Target, restriction endonuclease fold toxin 7 from Xanthomonadales: MRKVANIGDKVAVQMGSGKTRFPDGIIESISLSEVKNVSRQGLTSQIRDYLQFSRDNNLRFDLYTNDDTKISGPLQAIIDAGDINHVRLPMN

Starting nanobody, numbered sequentially along the chain: DVQLVESGGGLVQPGGSLRLSCAASGFTSSIAAMSWFRQAPGKEREFIGAILVMITLQYYADSEKGRFTISRDNSKNTLYLQMNSLRPEDTAVYYCAAGLGSSKEKHNTMDYWGQGTLVTVSS

In silico complex, binder last:
């Protein structure tokens, strides 16, 4: 899949962990969005940072992955709990 | 009731243009993504592209080669597909789809589908 629209520069966001991250989208008081076109996605430090930030700021965490992306057990449990809104798209 | 209704299909000559519309109604939850797919006779359904609604970001399948543009009118809750430089191989039924998210099923990408609109590109 190719990204055609340019939504401008990513915004640097200071995470609760102390690390600076660049999510694919953030809308103040509404949502944080991250796009992962990968074969496997686990509950990495990046995802944990976004999850904590979303909880602390009352944001909906939208995680977009490919159709085929394999989600780890720990991450799936968080998705099932409703803390991450997981959307699959047929990305290349 | 949740509905997606495509319109704007029809017969067009090669090299022509066509704009498809998809009217969305009855949604009570925020839509996370809206997408266009197509299915030519005897072929599997093919992804064309999507718009990630919350961040207004478009993704396109490599196969469309920059001829198609997806856009969305938030005030009318309508998704558009602008198709230019049409060719006979673009002949297909075109489907609009919407995803709300939080899916366990790895094979299903979209939660709601329209009935489709036929596009025929022929001399």
């Amino acid at each position: 899949m190719r990204k055609v629209a340019n939504i401008g520069d990513k915004v640097a966001v200071q995470m609760g962990s102390g690390k600076t991250r660049f999510p694919d989208g953030i809308i103040e008081s509404i949502s944080l969005s991250e796009v992962k076109n990968v074969s496997r996605q686990g509950l990495t430090s990046q995802i944990r940072d976004y999850l904590q930030f979303s909880r602390d700021n009352n944001l909906r965490f939208d995680l977009y992955t490919n159709d085929d992306t394999k989600i780890s057990g720990p991450l799936q449990a968080i998705i099932d709990a409703g803390d991450i809104n997981h959307v699959r798209l047929p990305m290349n | 009731d949740v509905q997606l209704v495509e319109s704007g299909g029809g017969l067009v000559q090669p090299g022509g243009s066509l704009r498809l519309s998809c009217a969305a109604s009855g949604f009570t939850s925020s839509i996370a993504a809206m997408s266009w797919f197509r299915q030519a006779p005897g072929k599997e359904r093919e992804f064309i592209g999507a718009i990630l609604v919350m961040i207004t970001l478009q993704y396109y399948a490599d196969s469309e080669k920059g001829r198609f543009t997806i856009s969305r009118d938030n005030s009318k809750n309508t998704l558009y597909l602008q198709m230019n430089s049409l060719r006979p191989e673009d002949t297909a039924v075109y489907y609009c789809a919407a995803g709300l998210g939080s899916s366990k099923e790895k094979h299903n990408t979209m939660d709601y589908w329209g009935q489709g609109t036929l596009v025929t590109v022929s001399s």

Every structure here, and every gain or loss in affinity, was computed rather than measured.

## Round 1: M110I

M110, in the binder's CDR3, only grazed target R88 and L89. Predicted affinity decreased sharply with isoleucine there, and the starting design remained the incumbent. The variant had no reliable binding pose, and methionine's slight contacts did not explain so large a loss.

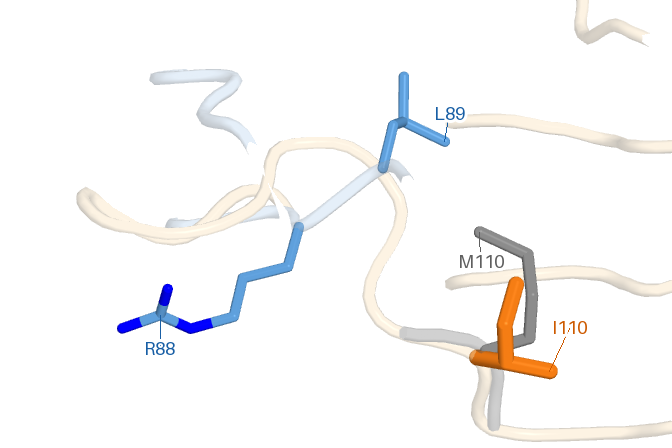
M110I overlaid on the incumbent's pose, with the old side chain in gray, the new one in orange and target R88 and L89 in blue. These views use one predicted model apiece and draw its polar contacts as dashes; the text follows the consensus of the predictions, so the two can differ.

## Round 2: G101E

Glutamate replaced G101, a CDR3 residue in faint contact with target N85, H86 and V87. The mutation was predicted to be very harmful. No dependable complex emerged; a long, charged side chain may have been hard to fit where glycine had approached the target's strand.

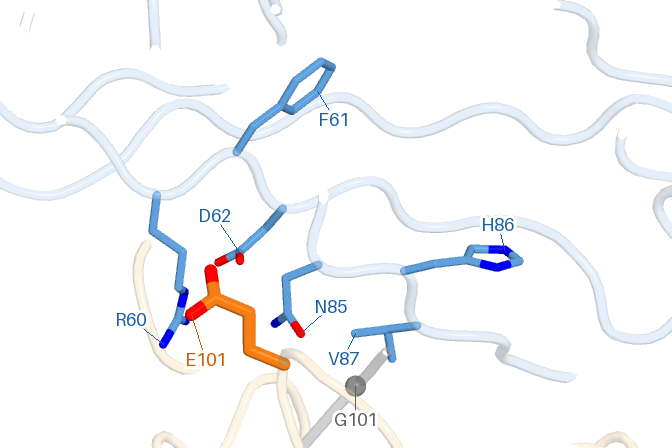
G101E laid onto the incumbent's pose, near target R60, D62, N85 and V87.

## Round 3: G101N/M110I

This round paired asparagine at binder G101, which brushed target N85 through V87, with isoleucine at M110, beside target R88 and L89. The variant was far inferior by the score. It could not be placed with confidence, and since M110I had been costly alone, it said little about the asparagine.

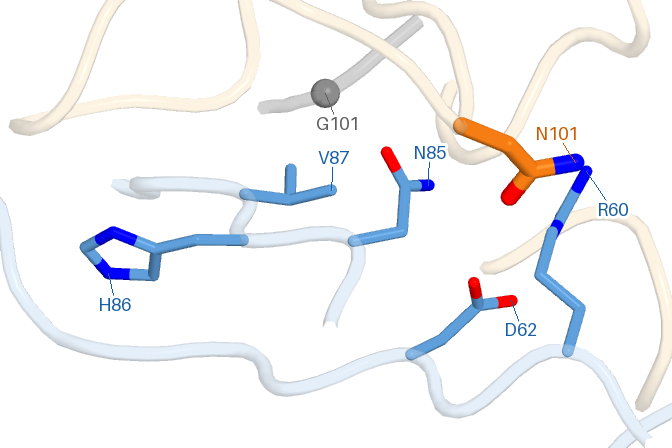
G101N superimposed on the incumbent's pose, with target R60, D62 and N85 through V87.

## Round 4: M54G/T109E

M54 in CDR2, which rested against target I27, became glycine, and T109 in CDR3, against target D67 and R88, became glutamate. The result was expected to be a much weaker binder. Its pose was uncertain. Losing a hydrophobic contact or bringing a negative charge near target D67 could each have contributed.

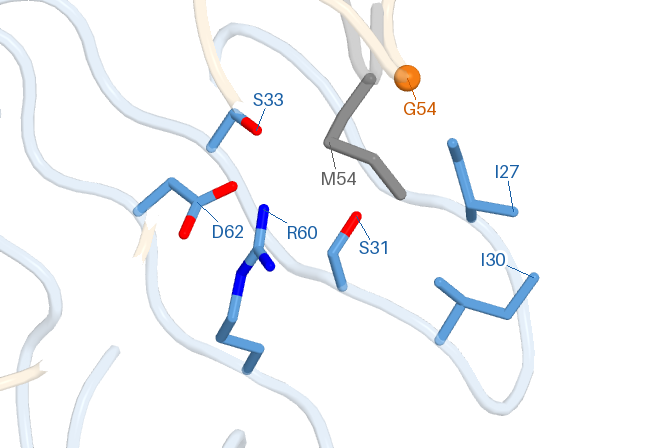
M54G overlaid on the incumbent's pose, near target I27, I30 and S33.

## Round 5: Q58W/Y59E

Two CDR2 neighbors changed: Q58, whose backbone hydrogen-bonded to that of target V4, and Y59, which lay against target M1, K3 and V35. Predicted affinity decreased steeply, and no trustworthy pose remained. Tryptophan may have crowded the backbone pairing, or glutamate may have suited the partly hydrophobic patch poorly.

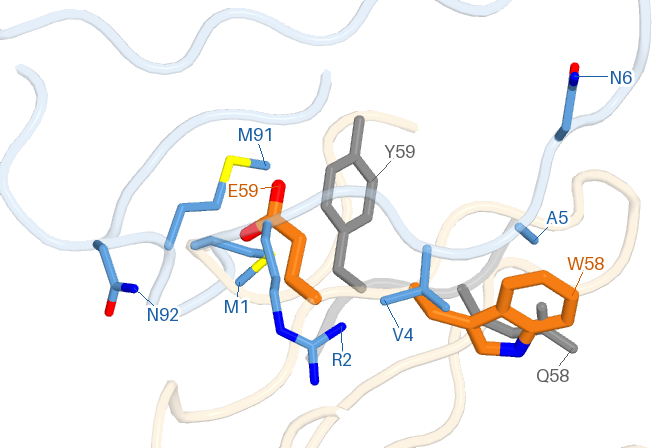
Q58W and Y59E laid onto the incumbent's pose, with target M1, R2, V4 and M91.

## Round 6: G101S/T109R

In CDR3, serine replaced G101, which skimmed target N85 through V87, and arginine replaced T109, which contacted target D67 and R88. The pair was predicted to be harmful. The new contacts were unclear. Repulsion between the arginine and target R88 was plausible, but the serine could also have been responsible.

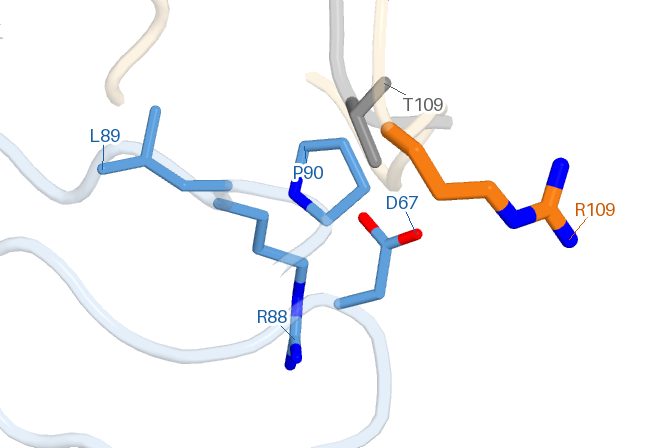
T109R with target D67, R88, L89 and P90.

## Round 7: K106D

This mutation reversed the charge of K106, a CDR3 residue in marginal contact with target D67 and R88. By the score, the variant was greatly inferior. It lacked a convincing pose. Aspartate may have been repelled by target D67, although nearby target R88 made a simple charge argument uncertain.

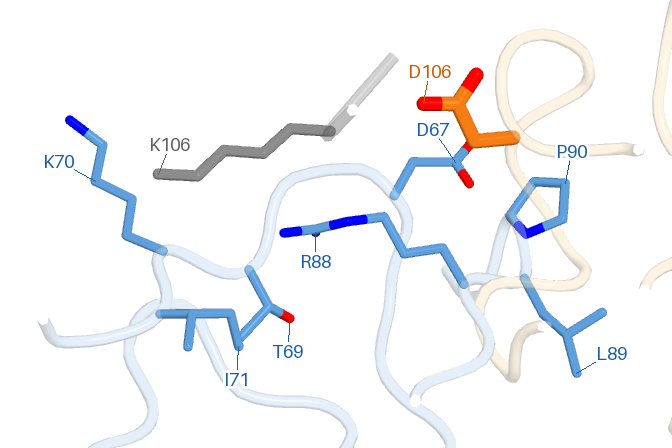
K106D superimposed on the incumbent's pose, near target D67, K70 and R88.

## Round 8: L57I/Y59H

Both mutations fell in CDR2, where L57 touched target K3, A5 and I7, and Y59 touched target M1, K3 and V35. A weaker binder was expected from the combination. Its placement was unresolved. Isoleucine's branching near the backbone, or histidine's smaller, more polar ring, may have loosened the fit against the target's N-terminal segment.

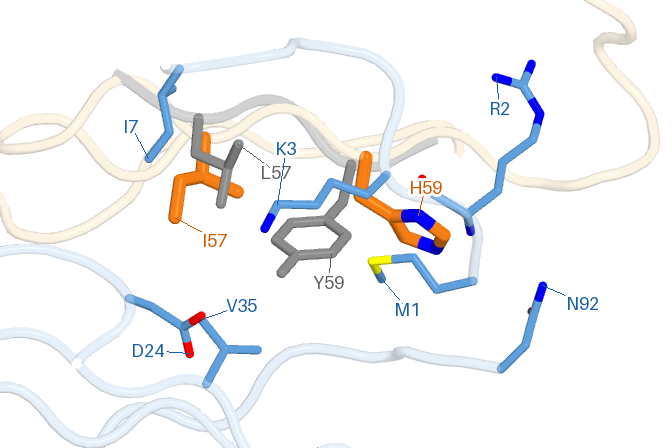
L57I and Y59H overlaid on the incumbent's pose, with target M1, K3, I7 and V35.

## Round 9: M54A/T109E

Binder M54 was shortened to alanine at its contact with target I27, and binder T109, against target D67 and R88, again became glutamate. Predicted affinity decreased greatly, with no reliable pose. Because this round and round 4 shared T109E, neither established that the methionine was needed.

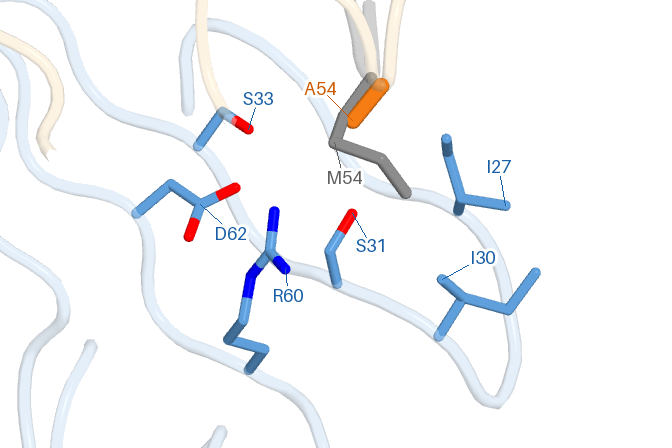
M54A laid onto the incumbent's pose, near target I27, I30 and S33.

## Round 10: K106Y/M110W

Aromatic residues replaced two lightly engaged CDR3 residues, K106 near target D67 and R88, and M110 near target R88 and L89. Together they were predicted to be highly harmful. The complex could not be modelled confidently. As both positions had also been sensitive to smaller replacements, they may have helped to shape the loop.

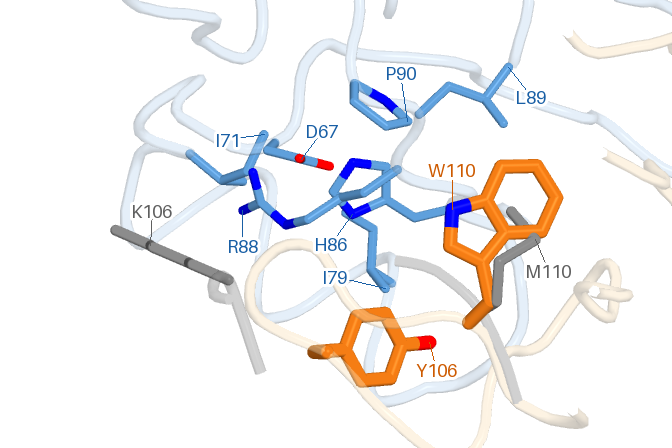
K106Y and M110W superimposed on the incumbent's pose, with target D67, I71, R88 and L89.

## Round 11: L52F/K104H

L52 in CDR2, nestled against target Y64 and L89, became phenylalanine, while K104 in CDR3, which scarcely reached target Q76 and D80, became histidine. The variant was expected to be a far weaker binder. It had no well-defined pose. The ring may have been too bulky beside target Y64, though its effect was not isolated.

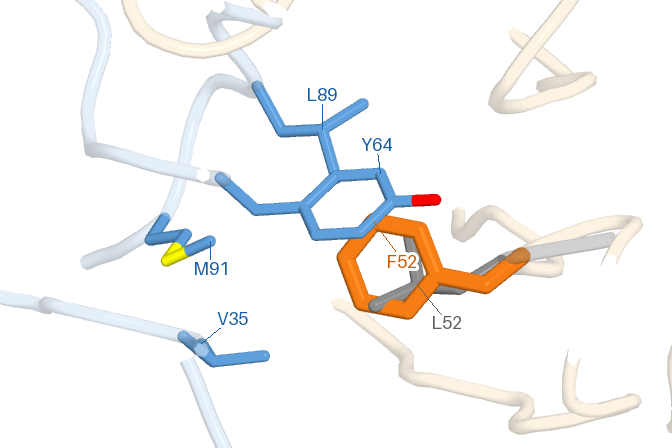
L52F overlaid on the incumbent's pose, among target V35, Y64, L89 and M91.

## Round 12: Y59I/G101N

Isoleucine replaced binder Y59, which lay against target M1, K3 and V35, and asparagine replaced binder G101, at the edge of target N85 through V87. Predicted affinity increased, and this variant became the incumbent.

I59 packed against target V35 and M91, and N101 hydrogen-bonded to target N85. The pose shifted, bringing binder A32, F47 and M54 onto target V87, M91 and I30, respectively. Binder A32 lost its backbone hydrogen bond to target Y64, and F47 and L57 left target M1 and K3. An aliphatic side chain on a hydrophobic patch and an amide facing another amide were both plausible gains, but their contributions could not be separated.

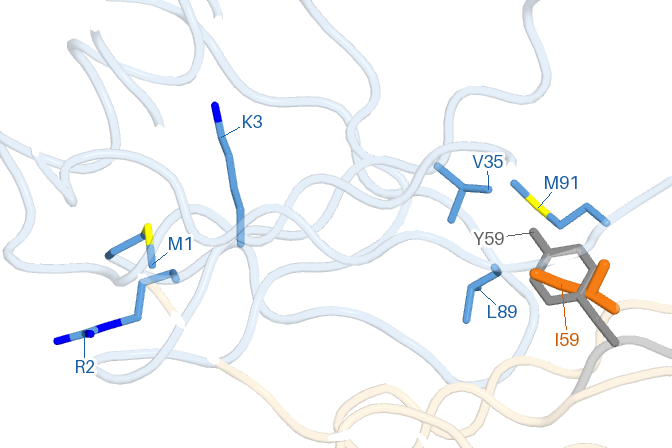
Y59I with target M1, K3, V35, L89 and M91.

## Round 13: L52V/G99I

On the new incumbent, valine replaced L52, which contacted target Y64 and L89, and isoleucine replaced G99, a CDR3 residue with no consistent target contact. The variant was superior by the score, and both mutations were carried forward.

V52 kept only the contact with target Y64, while I99 brushed target R88, L89 and P90. As the pose moved again, binder A33 met target L89, F47 met target N92 and I55 met target D24. Binder A32 and F37 parted from target V87 and P90, and N101 lost its hydrogen bond. The benefit may have come from reseating the binder, with neither mutation clearly responsible.

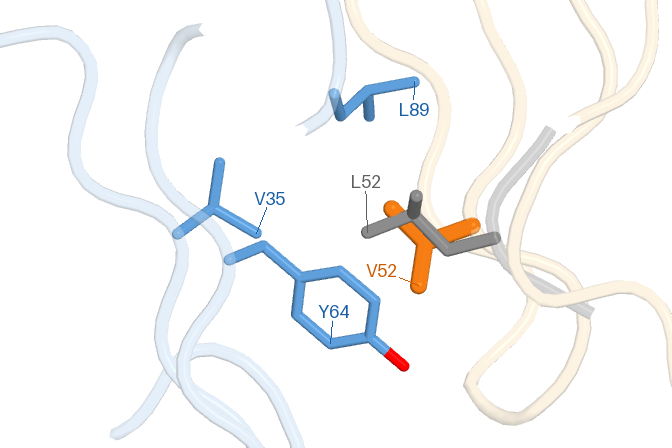
L52V beside target V35, Y64 and L89.

## Round 14: V52A

Binder V52, resting on target Y64, was trimmed to alanine. This single mutation was predicted to be helpful and joined the incumbent.

A52 hardly touched target Y64, but in the shifted pose binder I55 packed against that ring, I59 reached target L89 and A32 returned to target V87. Binder F47 left target M91 and N92, and I55 left target D24. A small residue at 52 probably let its neighbors settle onto the hydrophobic surface, a reading consistent with the phenylalanine and valine variants.

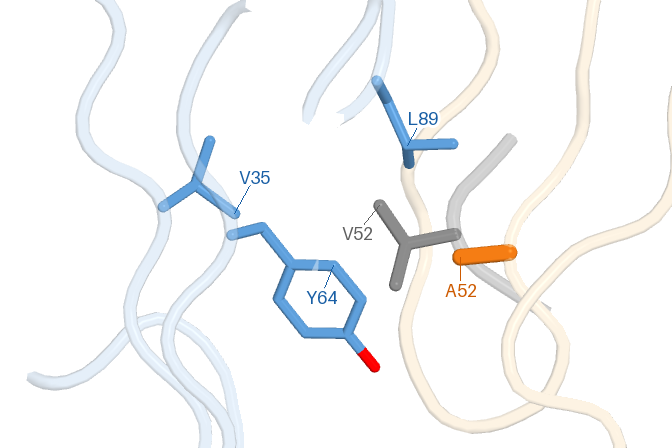
V52A beside target V35, Y64 and L89.

## Round 15: N101P

Proline replaced binder N101, which in this incumbent packed against target N85 and once more hydrogen-bonded to it. Predicted affinity decreased sharply.

P101 still touched target N85, and binder A52 gained packing against target Y64. However, the hydrogen bond from position 101 was gone, as was the one from the backbone of binder S102 to target N85. Proline has no hydrogen-bond donor and restricts the backbone, so it likely disrupted this polar attachment.

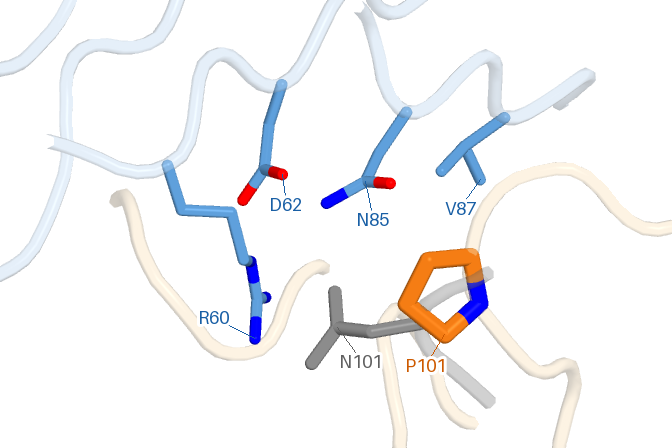
N101P with target R60, D62, N85 and V87.

## Round 16: I59Y/M110I

Binder I59, now surrounded by target K3, A5, L89, P90 and M91, reverted to tyrosine, and M110, which no longer made a steady target contact, became isoleucine. The combination was far inferior by the score. No credible pose was obtained, and given round 1, M110I alone might have accounted for the loss.

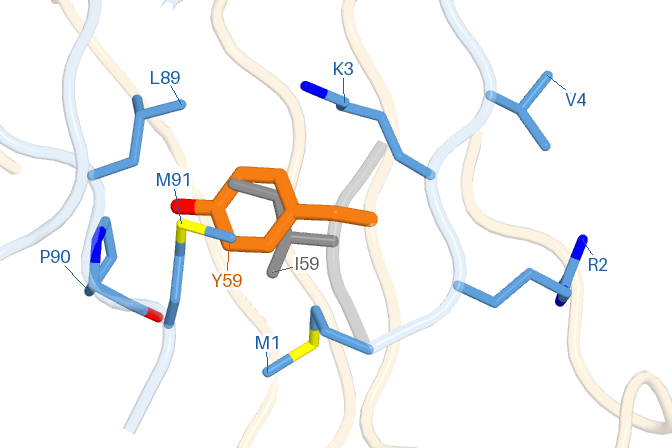
I59Y among target K3, L89, P90 and M91.

## Round 17: I59Y/N101R

Tyrosine again replaced binder I59, between target K3, A5 and L89 through M91, while arginine replaced N101, the hydrogen-bonding partner of target N85. This pair was predicted to be strongly harmful. The binding geometry was uncertain. Tyrosine may have overfilled its site, and arginine may have been too long to reproduce the asparagine's bond.

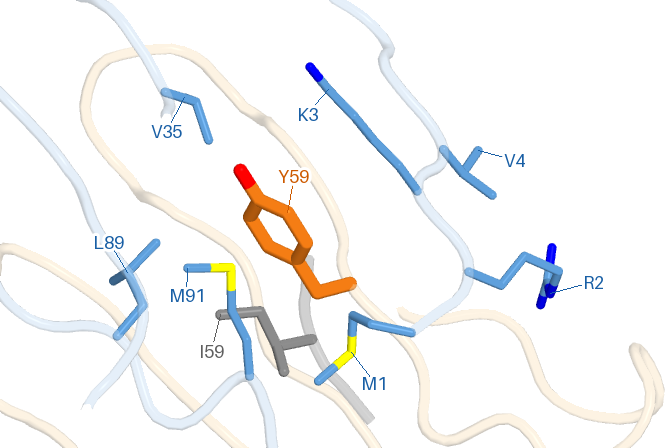
I59Y with target K3, V35, L89 and M91.

## Round 18: Q58T/I59Y

Binder Q58, whose backbone now paired with target N6, became threonine, and neighboring I59, against target K3, A5 and L89 through M91, became tyrosine. A much weaker binder was expected, and its contacts could not be assigned. The repeated losses with I59Y suggested that this pose preferred isoleucine, although the reversion was never tested alone.

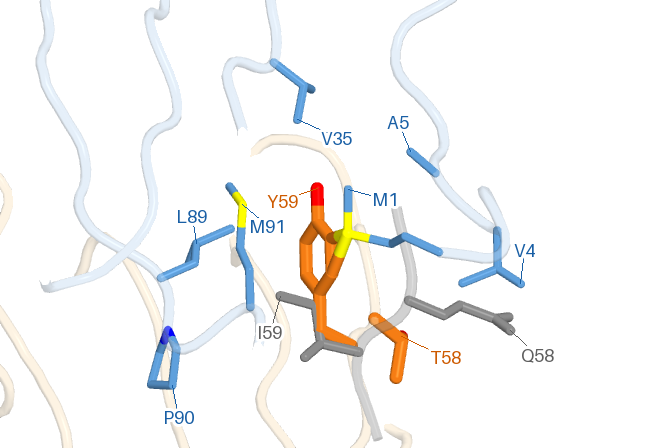
Q58T and I59Y with target V4, A5, V35, L89 and M91.

## Round 19: I55W/K106N

Tryptophan replaced I55 in CDR2, which sat against target S33 and Y64, and asparagine replaced K106 in CDR3, by now without a persistent target contact. Predicted affinity decreased greatly, leaving the incumbent unchanged. No pose was dependable. The indole may have been too large for the site, but position 106 had also been sensitive earlier.

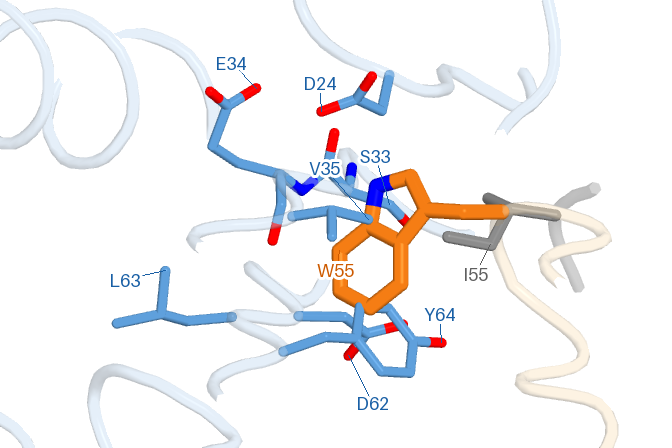
I55W laid onto the incumbent's pose, near target D24, S33, V35 and Y64.

## The resulting design

The best design came from round 14 and carried L52A/Y59I/G99I/G101N. It was expected to be a far stronger binder than the start, and its interface was predicted with moderate confidence.

Final sequence: DVQLVESGGGLVQPGGSLRLSCAASGFTSSIAAMSWFRQAPGKEREFIGAIAVMITLQIYADSEKGRFTISRDNSKNTLYLQMNSLRPEDTAVYYCAAILNSSKEKHNTMDYWGQGTLVTVSS

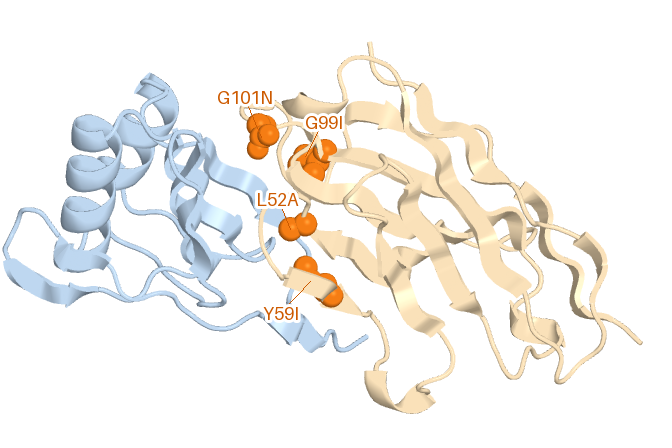
The final complex, with the target in pale blue, the binder in pale orange and side chains that differ from the start as orange spheres.

## What the predictions favored

The favored interface paired CDR2 and the adjoining framework with the target's N-terminal strand. Binder T56, Q58 and Y60 formed backbone hydrogen bonds with target G8, N6 and V4, a register two residues along from the starting one. Hydrophobic packing accompanied this pairing: binder M54 on target I27, I55 and L57 on target Y64, A32 and A33 on target V87 and L89, and F47 on target K3 and P90.

The clearest side-chain preferences in the binder, each supported by a single mutation, were a small residue at 52 and hydrogen-bonding asparagine over proline at 101, where N101 and S102 held target N85. The predictions also favored aliphatic isoleucine at 59, bridging the target's two terminal segments, although that evidence, like the evidence for I99, came only from paired mutations.

The predictions argued against proline or glutamate at binder position 101, aspartate at 106 and isoleucine at 110, even where the original residue made little contact. With less certainty, they also disfavored aromatic bulk at 52, 55 and 59, truncation of M54 and a charge at 109.